# Mutations in a minibinder against a HicB-like antitoxin protein

The target is a HicB-like antitoxin of toxin-antitoxin system domain-containing protein from Alphaproteobacteria.

Target sequence: MRTYFALVRKEPGSDYGVDFTDFPGCITAGTTFEEACLMASEALQFHIEGMVEDGALIPAQTSLDVIMSDPRNTDAIAIQVSVSIHFQQVTR

Starting binder sequence: SDKLVIIMTIIDENGEVEIEEIEIPLEEGESPTTEEAVEIGKKLAKEKGIEVLSMIITTVPLPDGKPPFHRLLFKAKLGDEDIIVKFRMVVVN

Folding the sequences together gives this model.
Amino acid sequence: MRTYFALVRKEPGSDYGVDFTDFPGCITAGTTFEEACLMASEALQFHIEGMVEDGALIPAQTSLDVIMSDPRNTDAIAIQVSVSIHFQQVTR
Amino acid sequence: SDKLVIIMTIIDENGEVEIEEIEIPLEEGESPTTEEAVEIGKKLAKEKGIEVLSMIITTVPLPDGKPPFHRLLFKAKLGDEDIIVKFRMVVVN
Repeated sequence: MRTYFALVRKEPGSDYGVDFTDFPGCITAGTTFEEACLMASEALQFHIEGMVEDGALIPAQTSLDVIMSDPRNTDAIAIQVSVSIHFQQVTR
Repeated sequence: SDKLVIIMTIIDENGEVEIEEIEIPLEEGESPTTEEAVEIGKKLAKEKGIEVLSMIITTVPLPDGKPPFHRLLFKAKLGDEDIIVKFRMVVVN
């Protein structure tokens, strides 16, 4: 079990957007904050499953302090998201 | 010549799976953007009467400058049935 931070943002007239500092290209949204949190969990699971299928290395969590030190993230709410990672059997 | 290979997977509410492979010809060196991949997925879903409710987009860059690998997950409806539609899209030379 690993955890990562999702960044949830709301802009006027749009949905709650979700992205991940540790996973560029992992993106989702929800129409409410609660839905965005649920979608964040599902998006992380889906993204990591794809990385495992592709043989990519799973990055370590970036700490909340580091994430929130970036001024581009000051308008985001960080939530902690857990994921289960099942590596394929090693065939080396 | 290059082509976009799309694996479209439809998972019904009972967990039963249908898989379809679709190939779209590409010009040499052509690769869809993330936005184009989403529009392709939406079009394919619409052709099957699938109403998209929410989506997850994941684009995984490939090493050595290869075109990115696109995955989509749609939470959707077909009639009154809740379904999941997954796409895996890759450029093949």

Every structure and change in binding described here is a computed prediction, not a measurement.

## I56F

What does I56F do to the interaction with the target?

Result: It is predicted to loosen the interaction greatly. On the binder's third strand, I56 nestles against target helix residues M39, E42, A43 and F46. With phenylalanine there, the complex cannot be modelled reliably, which suggests that the rigid ring does not fit. The starting design remains the running best.

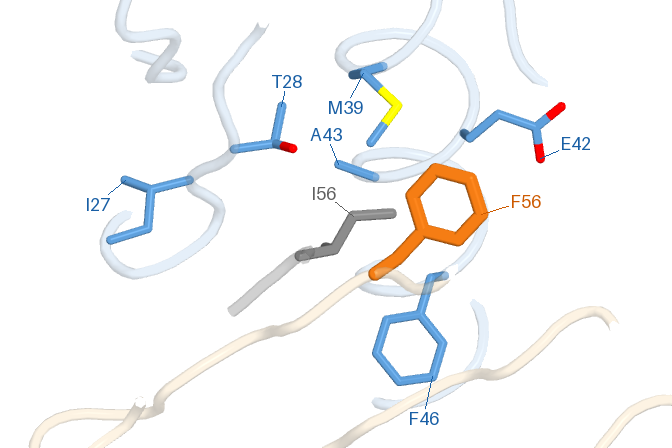
I56F near target I27, T28, M39, E42, A43 and F46, with the old side chain gray, the new one orange and target residues blue. Here and below, any dashes link polar atoms that lie close in one sampled model; some don't hold up in repeat predictions, and the text doesn't count them.

## M55Q

Is M55Q something I'd regret ordering, binding-wise?

Result: Not really; predicted binding is about the same. On the third strand, either residue makes a backbone hydrogen bond to target T28, which may be why a more polar side chain matters little. The binder retains M55.

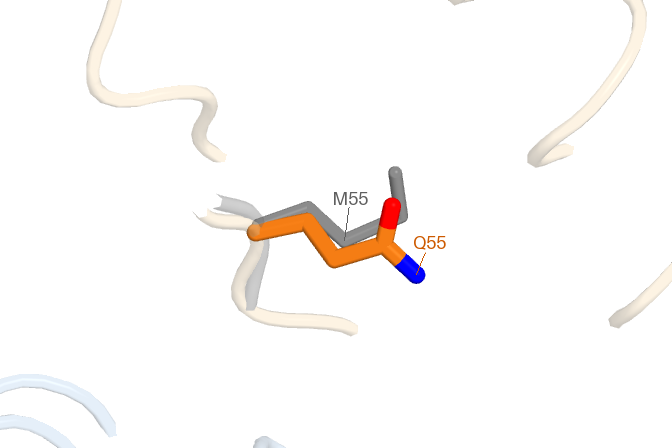
M55Q, with no target residue near enough to draw.

## V60R

How does the V60R variant fare against the target compared with the running best?

Result: It is predicted to fare about equally. Binder V60, on the third strand, only grazes target H47 and D54. The longer arginine rests against target H47 and M51 and forms a salt bridge with D54. The cost of immobilizing a flexible, charged side chain may cancel those gains, and the mutation is not kept.

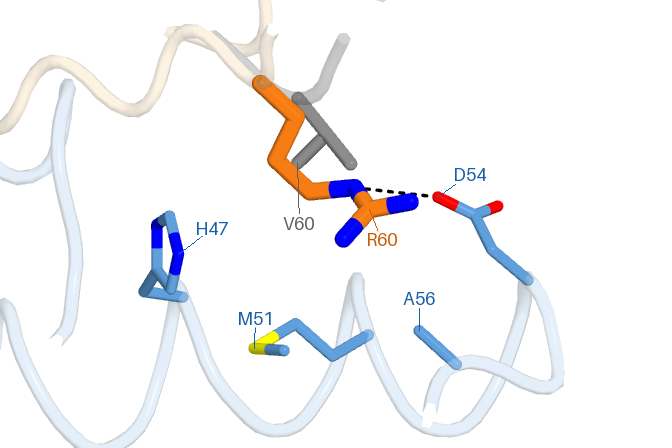
V60R beside target H47, M51, D54 and A56.

## R71H

What's the call on R71H: keep, cut, or indifferent?

Result: Cut; predicted binding worsens. From the binder's fourth strand, R71 lies across target F46 and G50 and forms salt bridges with E53 and D54. The variant yields no dependable bound structure, but histidine, shorter and mostly uncharged, is unlikely to do both jobs.

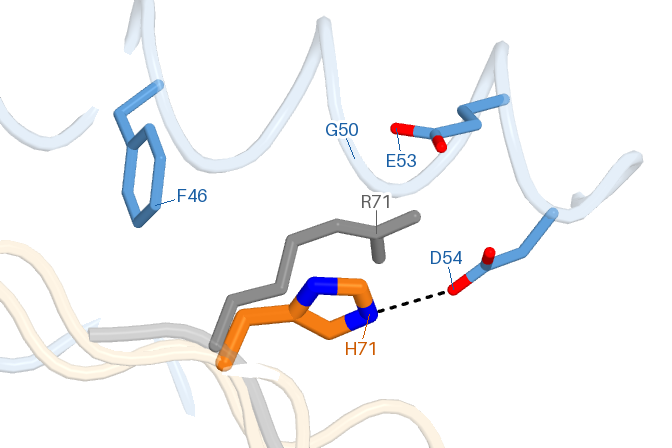
R71H beside target F46, G50, E53 and D54.

## V60L

What effect does V60L have on the binder's affinity for the target?

Result: There is no discernible effect on predicted affinity. Leucine reaches target M51 and D54, where valine only brushes H47 and D54. The fuller contact brings no evident benefit, so the mutation is dropped.

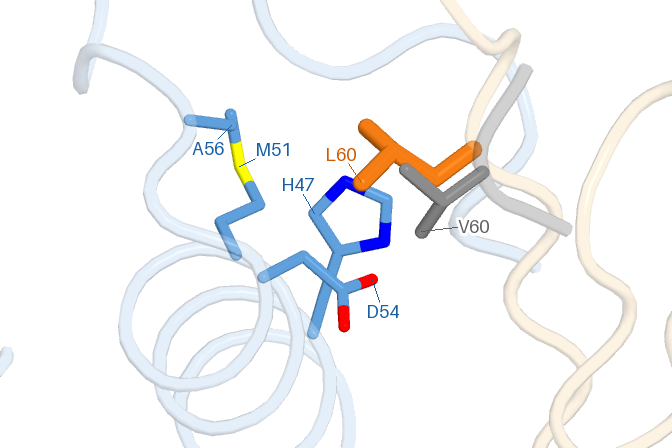
V60L near target H47, M51, D54 and A56.

## L72Q

Can I order L72Q without worrying about losing binding?

Result: Yes, binding is predicted to improve greatly, and this variant becomes the running best. Leucine and glutamine at this fourth-strand position both make only glancing contact with target F46, so the contacts do not explain the gain. The polar side chain might act indirectly, through the binder's own fold.

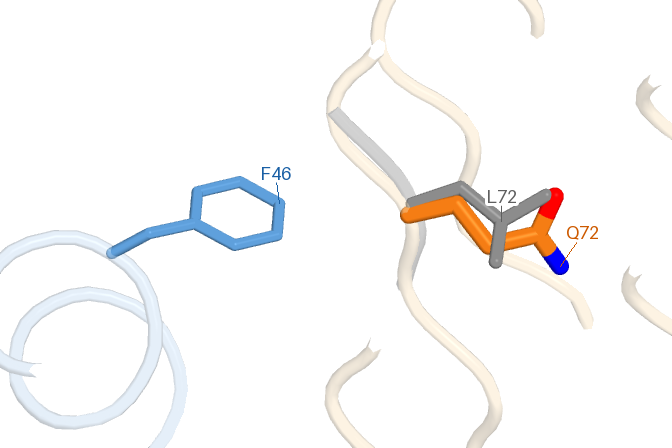
L72Q with target F46.

## K86H

What does K86H do to the interaction with the target?

Result: It is predicted to loosen it sharply compared with the running best, which now carries L72Q. Binder K86, on the fifth strand, leans on target F46, and so does histidine. The contacts leave the loss unexplained, though lysine's flexibility or positive charge may matter.

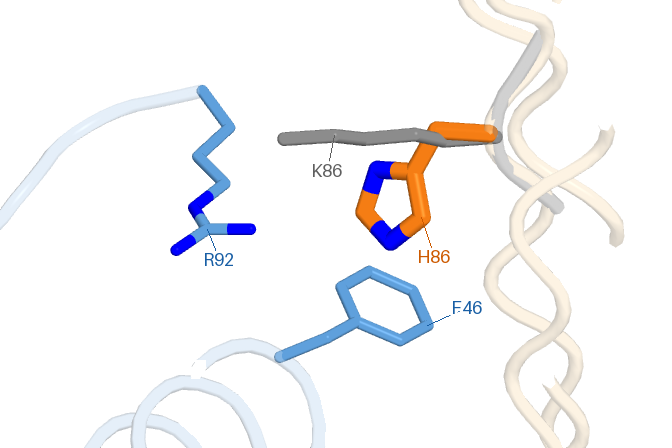
K86H with target F46 and R92.

## T58F

Would I regret ordering T58F, as far as binding goes?

Result: Probably; predicted binding gets far worse. The binder's small T58, on the third strand, sits against target F46 and H47. No trustworthy arrangement of the complex emerges with phenylalanine, plausibly because there is no room for another ring between binder strand and target helix.

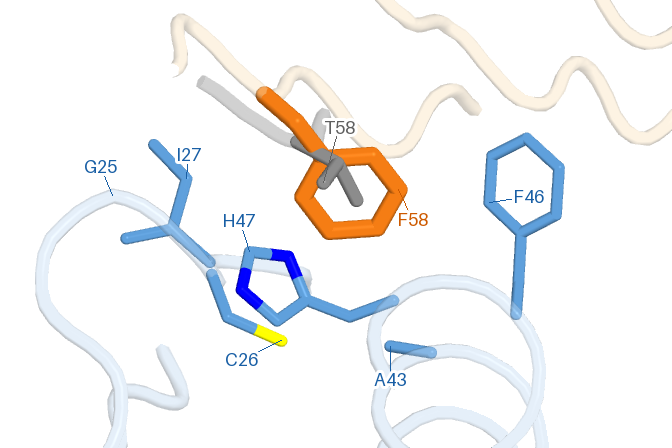
T58F among target G25, C26, I27, A43, F46 and H47.

## L73F

How does the L73F variant compare with the running best?

Result: It fares worse in predicted binding. Binder L73, on the fourth strand, makes a hydrophobic contact with target F46. Phenylalanine keeps that partner and adds none. The cause of the loss is unclear, but leucine's shape may fit the target's ring better.

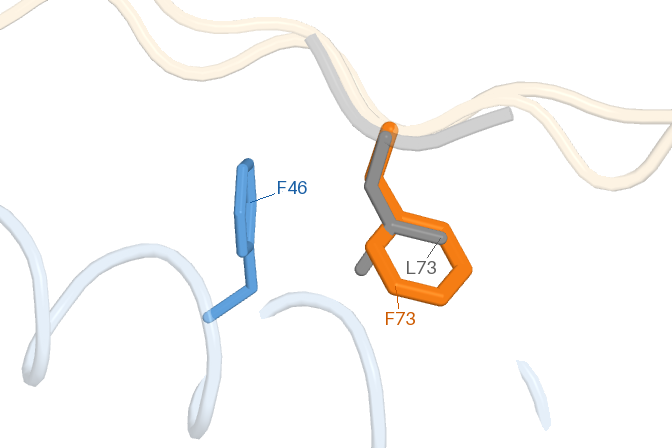
L73F next to target F46.

## T59I

Keep, cut, or indifferent: which is it for T59I?

Result: Cut; binding is expected to worsen. With either side chain, this third-strand residue hydrogen-bonds to target G25, backbone to backbone, so that contact does not account for the drop. Both side chains are beta-branched, which leaves the lost hydroxyl or the added bulk as possible causes.

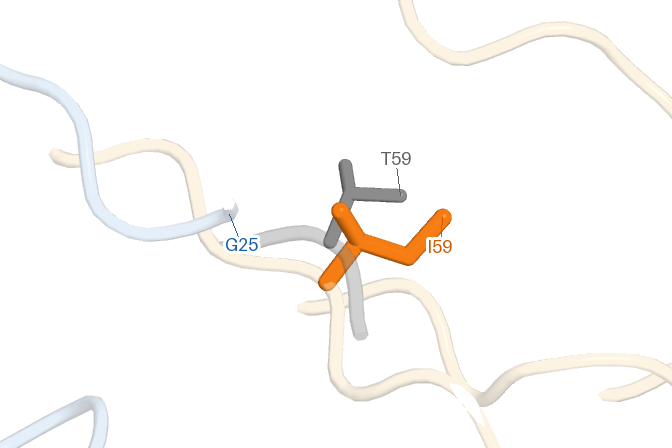
T59I next to target G25.

## K86A

How does K86A affect affinity for the target?

Result: Predicted affinity decreases steeply. Alanine lacks the long side chain that binder K86 lays against target F46, and the variant cannot be placed on the target with confidence. Together with K86H, this suggests that the position benefits from lysine's reach, its charge or both.

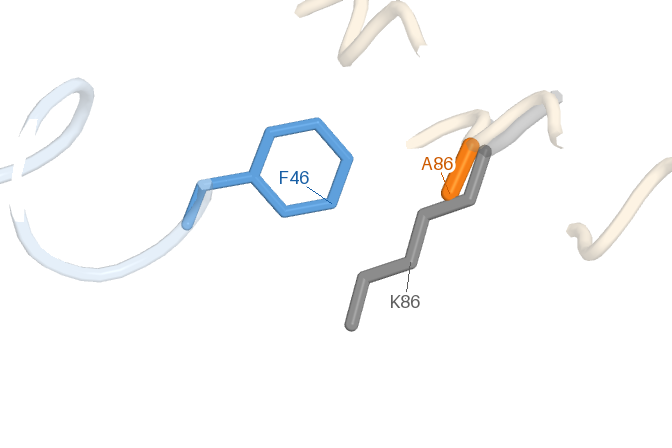
K86A with target F46.

## I57S

Can I order I57S without risking binding?

Result: No, binding is predicted to drop a long way. Like isoleucine, serine on the third strand pairs its backbone with that of target I27, and it also packs against that residue. Elsewhere, binder S54 gains contact with target M39, but binder K86 leaves target F46 and binder R88 loses its salt bridge to target D54. Removing a good strand-forming residue may shift the sheet at the expense of the fifth strand's contacts.

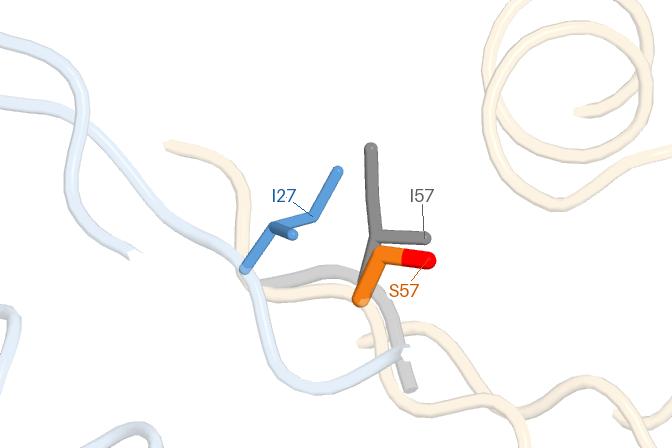
I57S beside target I27.

## I57L

What happens to the interaction with I57L?

Result: It is predicted to loosen. The backbone hydrogen bond with target I27 survives, so the contacts offer no explanation. Leucine is hydrophobic like isoleucine but lacks the beta branch that suits strands. Since it costs less than serine, both properties may count, and the binder keeps I57.

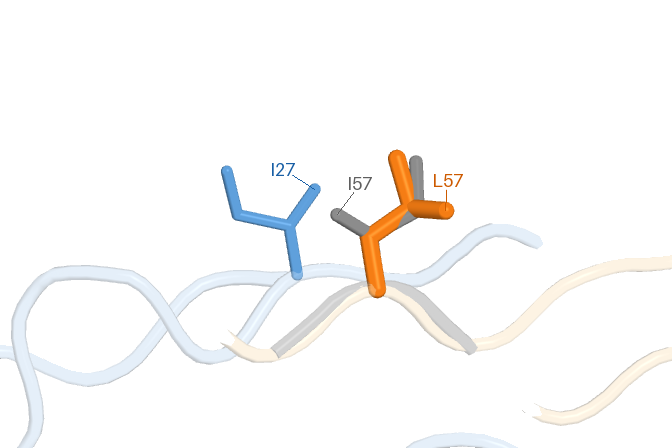
I57L beside target I27.

## V60I

Is V60I a mutation I'd regret ordering?

Result: No, it improves predicted binding and joins L72Q in the running best. Valine only skims target H47, whereas isoleucine settles against G50 and M51 on the target helix. Arginine and leucine also reach M51 without a gain, so isoleucine may help by adding reach while keeping valine's beta branch. Those two variants lack L72Q, however, which makes the comparison imperfect.

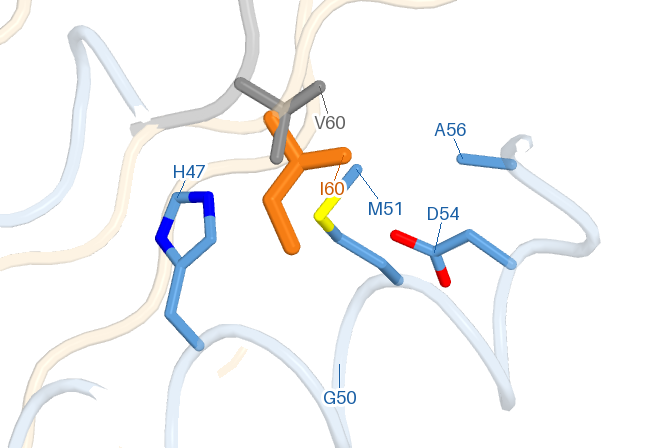
V60I among target H47, G50, M51, D54 and A56.

## Q72W

How does Q72W fare relative to the running best?

Result: It is predicted to fare far worse. Despite its size, tryptophan has no more than glutamine's marginal contact with target F46. The contacts again give no reason, but both leucine and tryptophan trail glutamine, hinting that binder position 72 prefers a polar side chain to a large hydrophobic one.

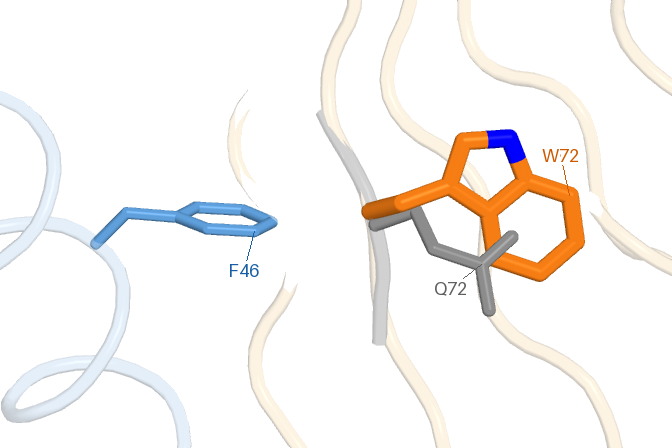
Q72W with target F46.

## R71N

Should I keep R71N, cut it, or be indifferent?

Result: Cut; computed binding worsens greatly. Asparagine still touches target F46 but gives up arginine's contact with G50 and its salt bridges to E53 and D54. A short, neutral side chain apparently covers too little of the target helix.

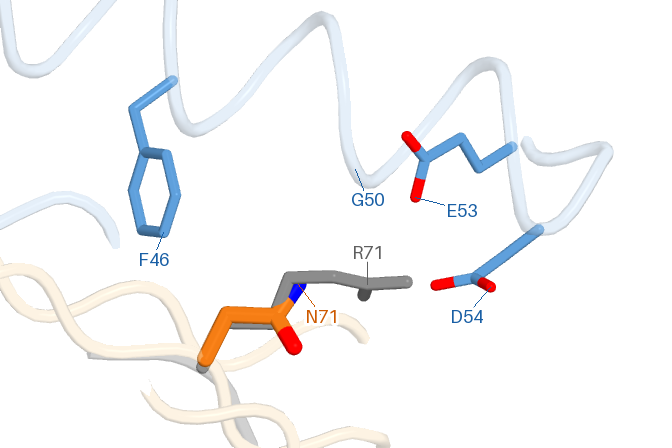
R71N near target F46, G50, E53 and D54.

## I56M

What is the effect of I56M on affinity?

Result: Predicted affinity stays about level. Methionine meets the same target residues as isoleucine: M39, E42, A43 and F46. Its flexible chain can presumably adapt where phenylalanine cannot. Binder K86 loses its contact with target F46, and binder R88 its salt bridge with target D54, at no clear net cost. The running best retains I56.

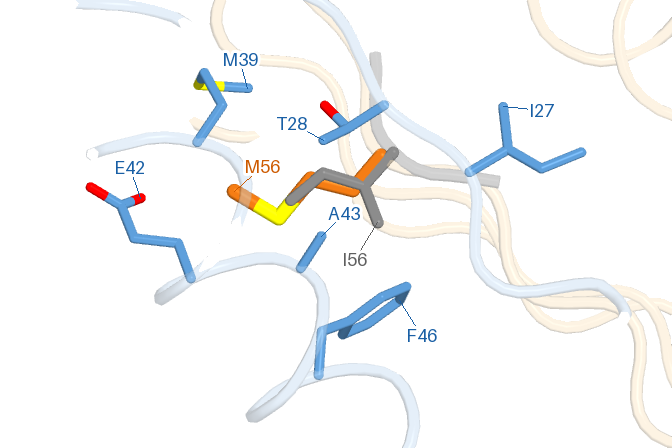
I56M among target I27, T28, M39, E42, A43 and F46.

## T58S

Can I order T58S without worrying about weaker binding?

Result: Yes, binding is expected to improve, and T58S joins L72Q and V60I in the running best. Serine preserves threonine's packing against target F46 and H47 and its hydrogen bond to H47. Meanwhile, binder R71 trades its salt bridges with target E53 and D54 for a hydrogen bond to the backbone of target F46. Removing a methyl group may let this region seat more comfortably, consistent with the poor showing of bulky T58F.

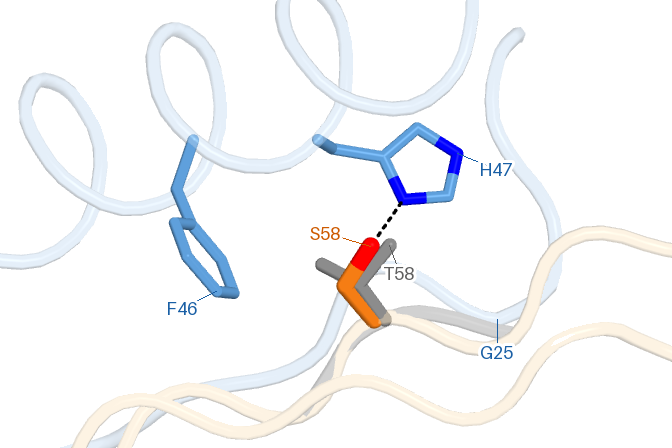
T58S near target G25, F46 and H47.

## R71T

What does R71T do to the interaction?

Result: It loosens the modelled interaction and is not kept. Threonine stays against target F46 but loses arginine's hydrogen bond to that residue's backbone and its contact with G50. A new salt bridge between binder R88 and target E53 does not appear to compensate. As with histidine and asparagine, insufficient reach is a likely cause.

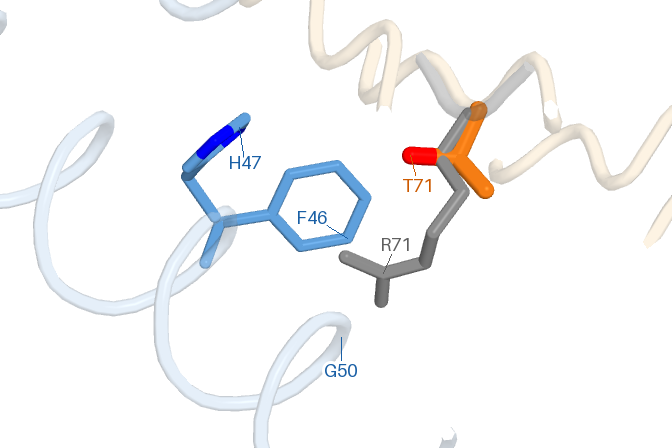
R71T near target F46, H47 and G50.

## What does this target want from a binder?

The best design overall carries T58S, V60I and L72Q, and is predicted to bind far better than the start, with a confidently modelled interface.

Final binder sequence: SDKLVIIMTIIDENGEVEIEEIEIPLEEGESPTTEEAVEIGKKLAKEKGIEVLSMIISTIPLPDGKPPFHRQLFKAKLGDEDIIVKFRMVVVN

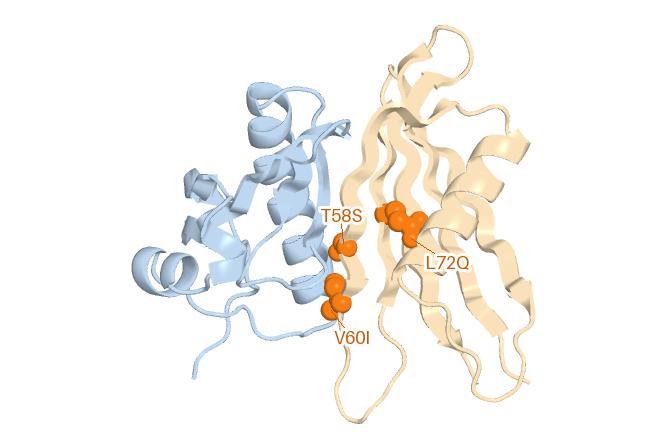
The whole final complex, with the target pale blue, the binder pale orange and side chains that differ from the start as orange spheres.

The predictions favor a binder strand that hydrogen-bonds through its backbone at positions 55, 57 and 59 to target T28, I27 and G25, respectively. Position 55 accepts methionine or glutamine, while 57 does best with isoleucine and 59 with threonine. The alternating side chains face the target helix, where fit appears decisive: isoleucine or methionine at 56, a small hydroxyl-bearing serine at 58, and isoleucine at 60.

They also favor surrounding target F46 with binder I56, S58, R71, L73 and K86. Long, basic side chains do best at 71 and 86. At 71, reach may matter more than salt bridges, which that residue lacks in the best design. Binder position 72 strongly favors glutamine, despite hardly meeting the target. Binder K75 pairs with target E42 and touches M39, while binder F69 and R88 engage target D54, though no variant mutates these three positions.

The predictions argue against aromatic rings at binder positions 56, 58, 72 and 73, shorter side chains at 71 and 86, serine or leucine at 57, and isoleucine at 59. Added contact alone does not reliably improve predicted binding, and this interface appears to respond better to a single methyl group added or removed in a suitable place.